# Side-chain replacements in a minibinder for FabZ

The target is 3-hydroxyacyl-[acyl-carrier-protein] dehydratase FabZ.

Target sequence: MKKLELNTEEIMKILPHRYPFLLVDRIIELLPGERAVGIKNLSVNEPFFPGHFPGHPVMPGVLMIEAMAQVGACAILCDEKYQGRLGYLAGVDRIRFKRMAVPGDSLLITTEFTAIKGNIGKGKGQIKINEEMVCGGEFLFALG

Starting binder sequence: MNYEKGFSFLTKSEKRTLYDLLLSAIRLLKNAEVEYDSEEIEYAMHIGFIKRMIEALERLINQ

Predicted complex (target, then binder):
């Protein structure tokens, strides 16, 4: 049977991110070097909600971008060709924010590489909540 | 807006990590095309609030 999912502990073996900036709870689809789909559940206790905004919790857009990048990093860093290499988010572009995300929402995060050339990967990411588009954009990943 | 109260429960290491993440994100966003579907979304996602979060974290880290 082909493994298509990663739990949190398995993600932590691929990504260096830890509390409070590990922004992917589970990977539910993983195609090494190509794409990944992850889930991030938002609770009232996320460390960014008290400050953004007091009395009115909304996930910061920059953290949506980071979540898409972390899901993408799972796709590329799990591939044996890239094992042991460091991944960096080198650029973003064509970012669109369509909806807010709040406590109680489950983010379905998809990041897909469209090209990998040398040490640079180009991809696109999106986040949905209940099949509604929340945000999307284009990403450049650099491999060290 | 009082981001200092919202971040005060984080450890110093956690504040530093969030600070570095936000600095990196601002640099990437300054050079990107960003669109917002409404004024309400633009207000909630505005880069200016990210800058204020950074300033609050700087104050807390340097206490």
């Amino acid at each position: 049977m082909k493994k298509l999912e990663l739990n949190t502990e398995e993600i932590m073996k691929i990504l260096p991110h830890r509390y409070p900036f590990l922004l992917v709870d589970r990977i539910i689809e993983l195609l090494p070097g190509e794409r990944a789909v992850g889930i991030k559940n938002l609770s009232v206790n996320e460390p960014f909600f008290p400050g953004h905004f007091p009395g009115h919790p909304v996930m910061p857009g920059v953290l949506m971008i980071e979540a898409m990048a972390q899901v993408g990093a799972c796709a590329i860093l799990c591939d044996e060709k890239y094992q042991g290499r460091l991944g960096y988010l080198a650029g973003v572009d064509r970012i669109r924010f369509k909806r807010m995300a709040v406590p109680g929402d489950s983010l379905l995060i998809t990041t897909e590489f469209t090209a990998i050339k040398g040490n640079i990967g180009k991809g696109k990411g999106q986040i949905k909540i209940n099949e509604e588009m929340v945000c999307g954009g284009e990403f450049l990943f650099a491999l060290g | 807006m009082n981001y200092e109260k919202g971040f005060s429960f984080l450890t110093k290491s956690e504040k530093r990590t969030l600070y570095d993440l936000l600095l990196s994100a601002i640099r990437l966003l300054k050079n990107a095309e960003v669109e917002y579907d409404s004024e309400e979304i633009e207000y909630a996602m505005h880069i200016g609030f990210i800058k204020r979060m950074i300033e609050a974290l700087e104050r807390l880290i340097n206490q």

Every structure and every shift in binding described here comes from computation, not experiment.

## Alanine 25 to leucine

Does changing the binder's alanine 25 to leucine make binding tighter, looser or the same? Far looser, by prediction. Ala25, in helix 2, rests against the target's Val62, whereas the leucine variant cannot be placed reliably on FabZ. There may be room here only for a small side chain. We keep the starting design.

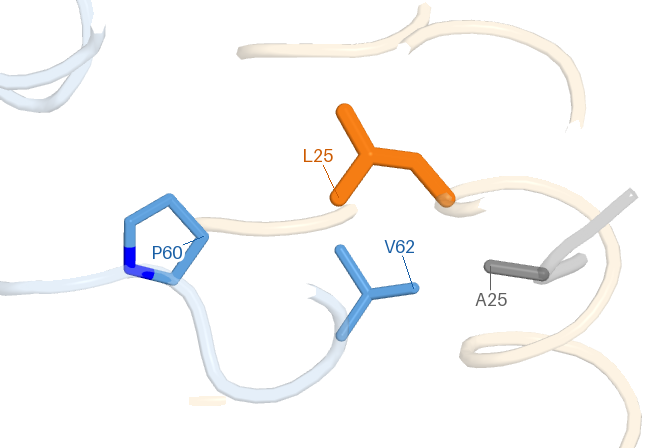
Alanine 25 (gray) to leucine (orange) is overlaid on the earlier pose, with target Pro60 and Val62 in blue. Only one of the repeated predictions is pictured each time, with dashes for its possible hydrogen bonds; some don't hold up in repeat predictions, and the text doesn't count them.

## Glutamate 14 to phenylalanine, leucine 18 to methionine, glutamate 35 to glutamine

Would you call this triple replacement better, worse or a tie? The prediction is roughly a tie. Phe14 keeps glutamate's contact with target Pro20 and adds target Phe21 and Pro47, while Met18 gives up leucine's contact with Phe21 and only grazes target Phe48. Gln35 preserves the backbone hydrogen bonds to target Ile95 and Phe97. Gains and losses may cancel, and nothing is carried forward.

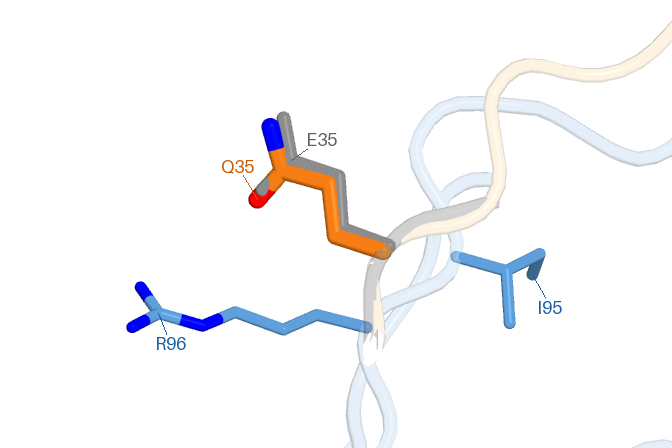
Glutamate 35 to glutamine is shown beside target Ile95 and Arg96.

## Glutamate 40 to arginine

Is glutamate 40 to arginine expected to raise affinity? No, a large decrease is expected. Glu40, in helix 3, lies against target Met100, and with arginine no dependable binding arrangement emerges. A positive charge may be unwelcome near the target loop carrying Lys98 and Arg99. Glutamate stays.

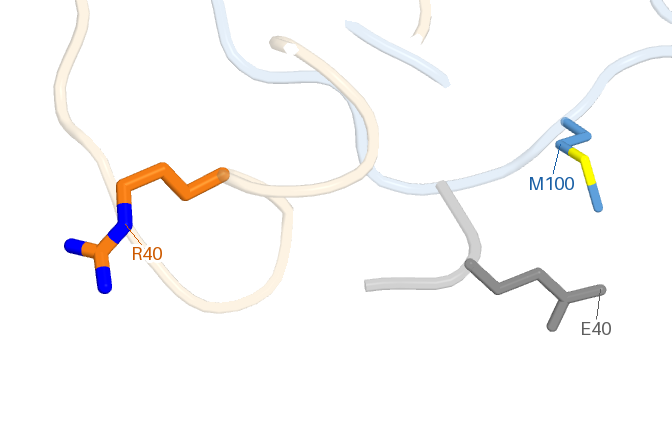
Glutamate 40 to arginine is overlaid on the earlier pose near target Met100.

## Tyrosine 3 to serine

If the binder carried tyrosine 3 to serine, would it bind more strongly? No, predicted binding stays about the same. Tyr3, in helix 1, leans on target Gly51 and His52, while serine instead hydrogen-bonds to the backbone of Gly51. That bond may compensate for the missing ring. We keep tyrosine.

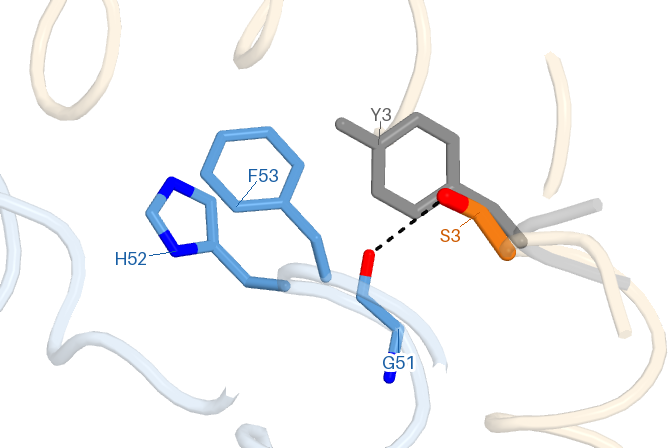
Tyrosine 3 to serine appears with target Gly51, His52 and Phe53.

## Tyrosine 36 to aspartate

What is your verdict on tyrosine 36 to aspartate: tighter, looser or unchanged? Much looser, in the prediction. Tyr36, on the binder's strand, meets target Phe97, and the variant has no trustworthy placement. A short, charged side chain is probably a poor partner for that aromatic ring, so Tyr36 remains.

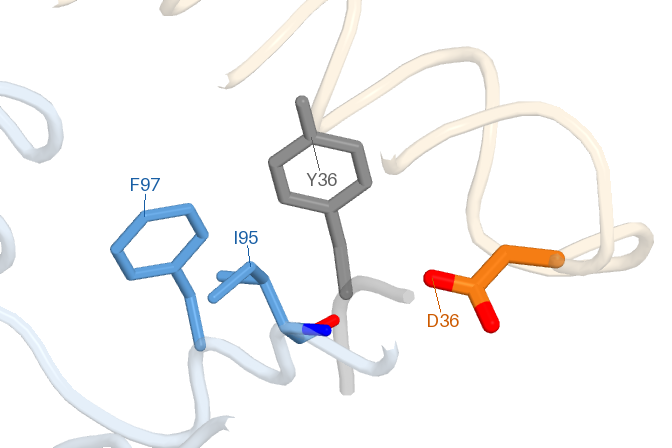
Tyrosine 36 to aspartate is overlaid on the earlier pose beside target Ile95 and Phe97.

## Leucine 18 to arginine, alanine 32 to phenylalanine, tyrosine 36 to alanine

Is this combination better, worse or level? It is predicted to be far worse. Leu18, Ala32 and Tyr36 touch target Phe21, Val92 and Phe97 respectively, and the variant yields no convincing complex. Added charge, added bulk or a lost ring could each disturb these nonpolar contacts, but this step cannot separate them. All three replacements are dropped.

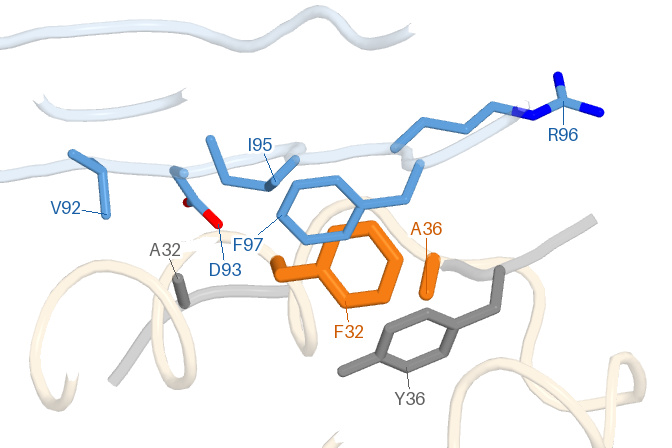
Alanine 32 to phenylalanine and tyrosine 36 to alanine are overlaid on the earlier pose near target Val92, Ile95 and Phe97.

## Glutamate 39 to glutamine

Should we expect higher affinity from glutamate 39 to glutamine? Yes, an increase is expected. Neither side chain makes a lasting target contact from this spot in helix 3. Elsewhere, binder Leu22 now reaches target Val62, but the contacts offer no direct explanation. This becomes the best design so far.

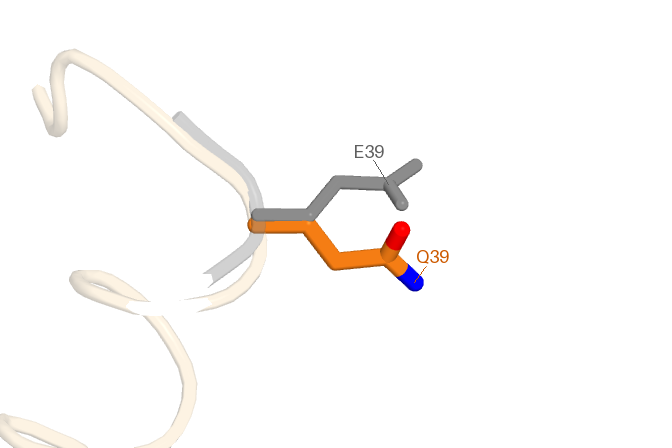
Glutamate 39 to glutamine is shown with no target residue close enough to draw.

## Glutamate 35 to aspartate

Would glutamate 35 to aspartate strengthen binding? No, it is predicted to weaken it. Both residues pair through the backbone with target Ile95 and Phe97 and touch target Arg96. Aspartate even adds a salt bridge to Arg96, though binder Leu22 loses target Val62. Aspartate generally suits strands less well than glutamate or glutamine, which may outweigh the new bridge. Glu35 stays.

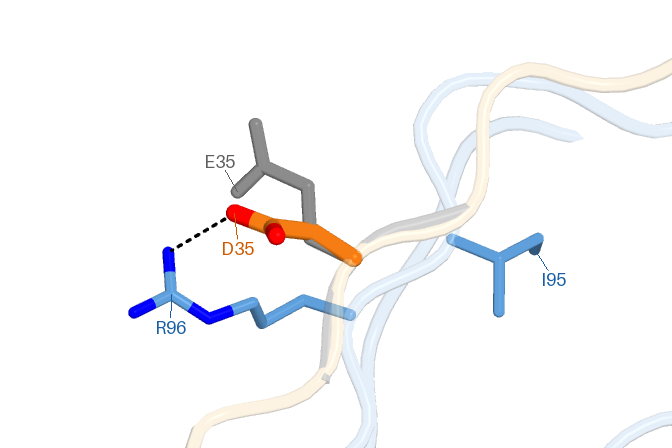
Glutamate 35 to aspartate appears beside target Ile95 and Arg96.

## Glycine 6 to arginine, glutamate 33 to isoleucine, methionine 45 to tyrosine

Do these replacements leave binding tighter, looser or the same? Far looser, as modelled. Gly6 skims target Pro47 and Pro50, Glu33 hydrogen-bonds through its backbone to target Asp93, Arg94 and Ile95, and Met45 nestles against target Phe97 and Met100. The variant finds no reliable fit and is discarded. Crowding is plausible, but no single replacement can be blamed.

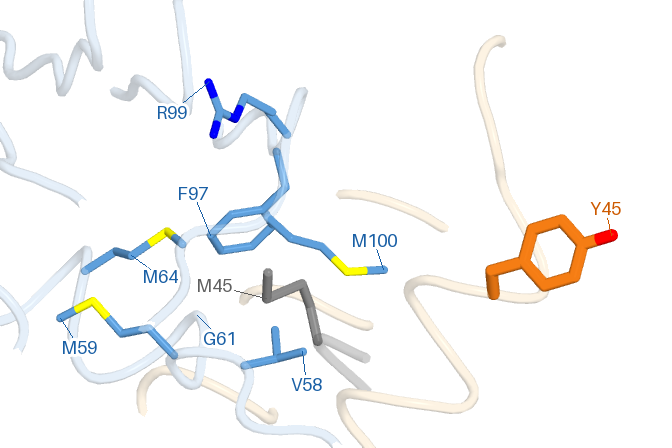
Methionine 45 to tyrosine is overlaid on the earlier pose among target residues including Met64, Phe97 and Met100.

## Methionine 1 to glutamine

How would you rate methionine 1 to glutamine: better, worse or tied? Better, according to the prediction. Met1 touches target Phe53, whereas glutamine has no persistent partner, so the contacts do not explain the gain. Gln1 joins Gln39 in the best design so far.

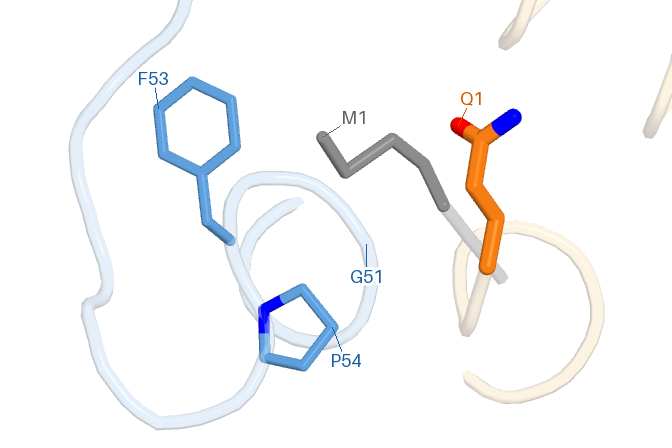
Methionine 1 to glutamine is shown with target Gly51, Phe53 and Pro54.

## Aspartate 37 to tyrosine

Is aspartate 37 to tyrosine expected to increase affinity? No, a decrease is expected. Just past the binder's strand, Asp37 forms salt bridges with target Arg96 and Lys98. Tyrosine retains the backbone bond to target Phe97 and still touches Lys98, but loses the bridges, the likely cost. Binder Tyr3 also loses a hydrogen bond to target His52. We keep aspartate.

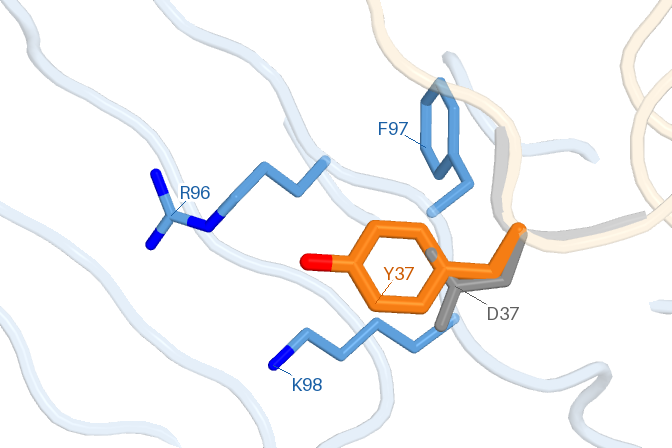
Aspartate 37 to tyrosine appears with target Arg96, Phe97 and Lys98.

## Leucine 28 to glutamine, alanine 32 to isoleucine, isoleucine 41 to histidine

With these three replacements, would binding get stronger? No, it is predicted to weaken greatly. Leu28 covers target Leu89, Gly91 and Val92, Ala32 also meets Val92, and Ile41 lies along target Phe97 through Met100. No credible complex emerges for the variant, and we set it aside. Polarity at 28 and 41 or bulk at 32 could be responsible.

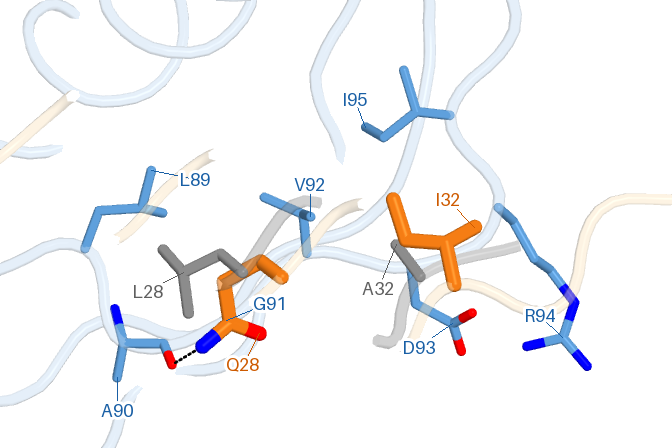
Leucine 28 to glutamine and alanine 32 to isoleucine are shown along target Leu89 through Ile95.

## Tyrosine 3 to glycine

Does tyrosine 3 to glycine tighten binding, loosen it or leave it alone? It loosens predicted binding. Tyr3 contacts target Gly51 and His52 and hydrogen-bonds to the latter, while glycine scarcely reaches Gly51. Unlike serine, glycine has no hydroxyl to offer in exchange, and it may also destabilize helix 1. Tyrosine remains.

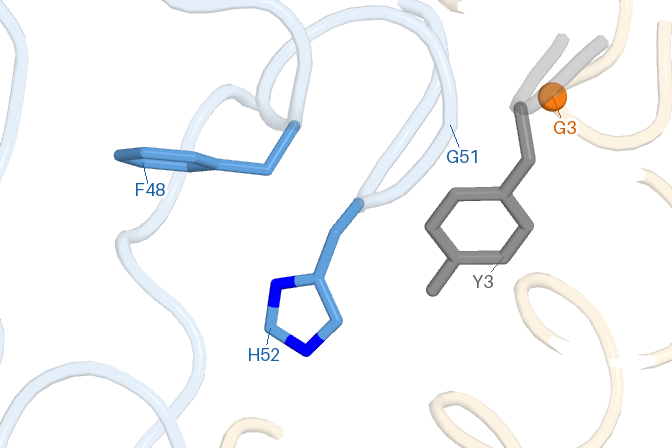
Tyrosine 3 to glycine appears near target Phe48, Gly51 and His52.

## Threonine 17 to glycine, serine 24 to histidine, histidine 46 to aspartate

Is this variant better, worse or a tie? Far better, by prediction. In helix 2, Ser24 has no regular partner, but His24 lies against target Phe21 and Glu66 and hydrogen-bonds to Glu66. Gly17 retains little of threonine's contact with Phe21, and loop position 46 has no stable target contact either way.

Histidine's polar ring seems well suited to neighboring aromatic and acidic residues, although no variant isolates its contribution. All three replacements enter the best design so far.

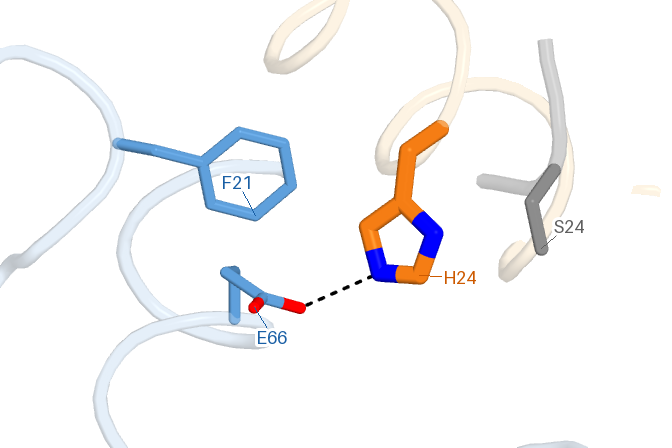
Serine 24 to histidine is shown with target Phe21 and Glu66.

## Glutamate 33 to arginine

Should glutamate 33 to arginine raise affinity? No, little change is expected. Glu33 sits near the like-charged target Asp93. Arginine forms a salt bridge there and keeps the backbone bonds, but brings its own charge close to target Arg94. One repulsion apparently replaces another, and Glu33 stays.

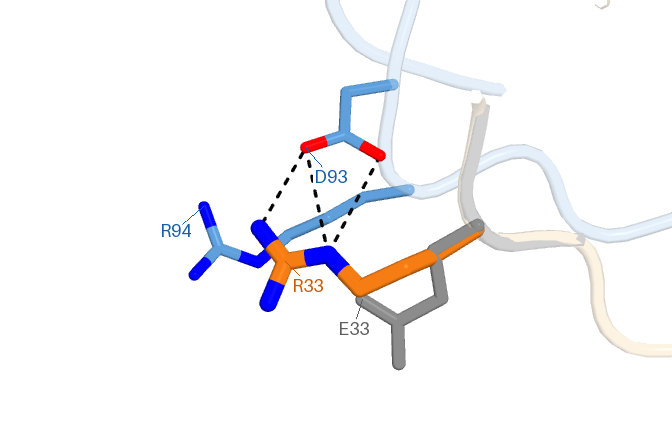
Glutamate 33 to arginine appears beside target Asp93 and Arg94.

## Glutamate 42 to arginine

Would the binder hold more strongly with glutamate 42 to arginine? No, modelled binding is about the same. Neither residue consistently engages the target, which may explain why helix 3 tolerates charge reversal here but not at position 40. The replacement is not kept.

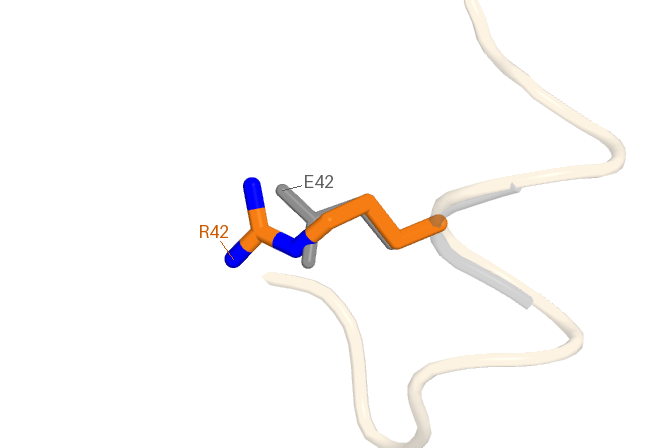
Glutamate 42 to arginine is shown with no target residue near enough to draw.

## Asparagine 2 to aspartate, leucine 10 to phenylalanine, glutamate 14 to glutamine

What is your verdict on this trio: tighter, looser or the same? About the same, as computed. Phe10 adds target Pro50 to leucine's contact with target Pro47. However, Asp2 largely loses asparagine's contact with target Pro54, and Gln14 loses glutamate's hydrogen bond to target Tyr19. These effects may offset each other, and none of the replacements is retained.

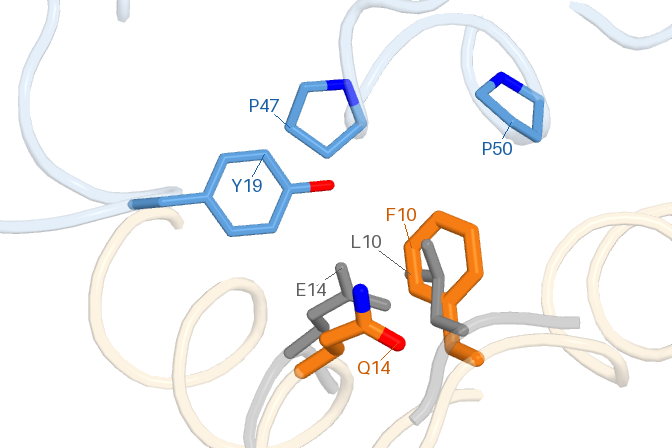
Leucine 10 to phenylalanine and glutamate 14 to glutamine appear with target Tyr19, Pro47 and Pro50.

## Tyrosine 3 to phenylalanine

Would you tag tyrosine 3 to phenylalanine as better, worse or a tie? Far worse, in the prediction. Tyr3 now touches target Gly51 and Pro54, and phenylalanine keeps only Gly51. Binder Phe7 also loses target Pro50. Together with serine and glycine, this suggests that a hydroxyl matters here. Yet Tyr3 makes no hydrogen bond to the target in this design, so the size of the drop is unexplained. Tyrosine stays.

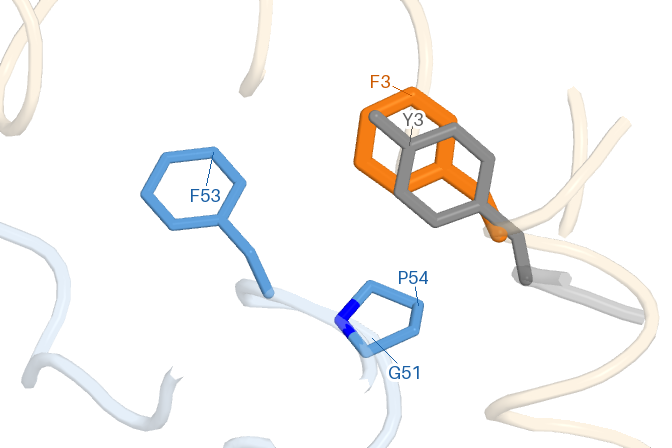
Tyrosine 3 to phenylalanine is shown with target Gly51, Phe53 and Pro54.

## What FabZ wants from a binder

The best design overall carries methionine 1 to glutamine, threonine 17 to glycine, serine 24 to histidine, glutamate 39 to glutamine and histidine 46 to aspartate. It is predicted to bind far better than the start, with a confidently modelled interface.

Final binder sequence: QNYEKGFSFLTKSEKRGLYDLLLHAIRLLKNAEVEYDSQEIEYAMDIGFIKRMIEALERLINQ

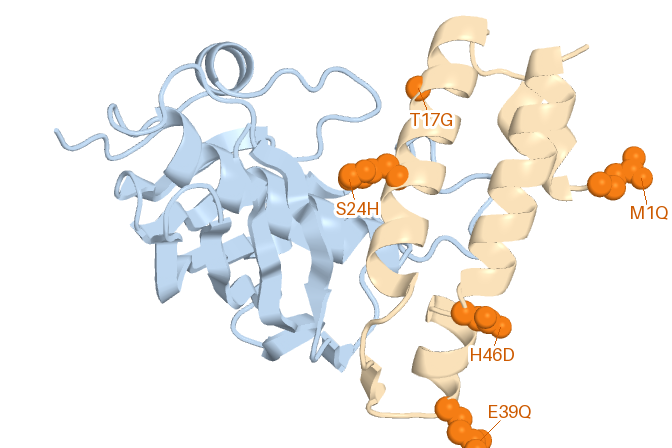
The whole complex shows the target in pale blue, the binder in pale orange and the side chains changed from the start as orange spheres.

The predictions favor a binder whose residues 33 to 37 pair, backbone to backbone, with target Arg94, Ile95 and Phe97. Along that stretch they favor an aromatic residue at 36 against Phe97 and an acidic one at 37 for target Arg96 and Lys98.

Nonpolar side chains carry much of the remaining modelled interface. Binder Leu21, Ala25, Leu28, Leu29 and Ala32 cover target Phe21, Val62, Ile65, Leu89 and Val92, while binder Ile41 and Met45 meet target Phe97. The favored design also places His24 against target Glu66, though its benefit is seen only alongside Gly17 and Asp46, and keeps a hydroxyl-bearing residue at 3 beside target Gly51.

The predictions argue against bulk at binder position 25, arginine at 40, aspartate at 35 or 36, loss of the acid at 37, and glycine or phenylalanine at 3. Nor do they reward a salt bridge for its own sake: adding one at 33 or 35 brings no predicted gain.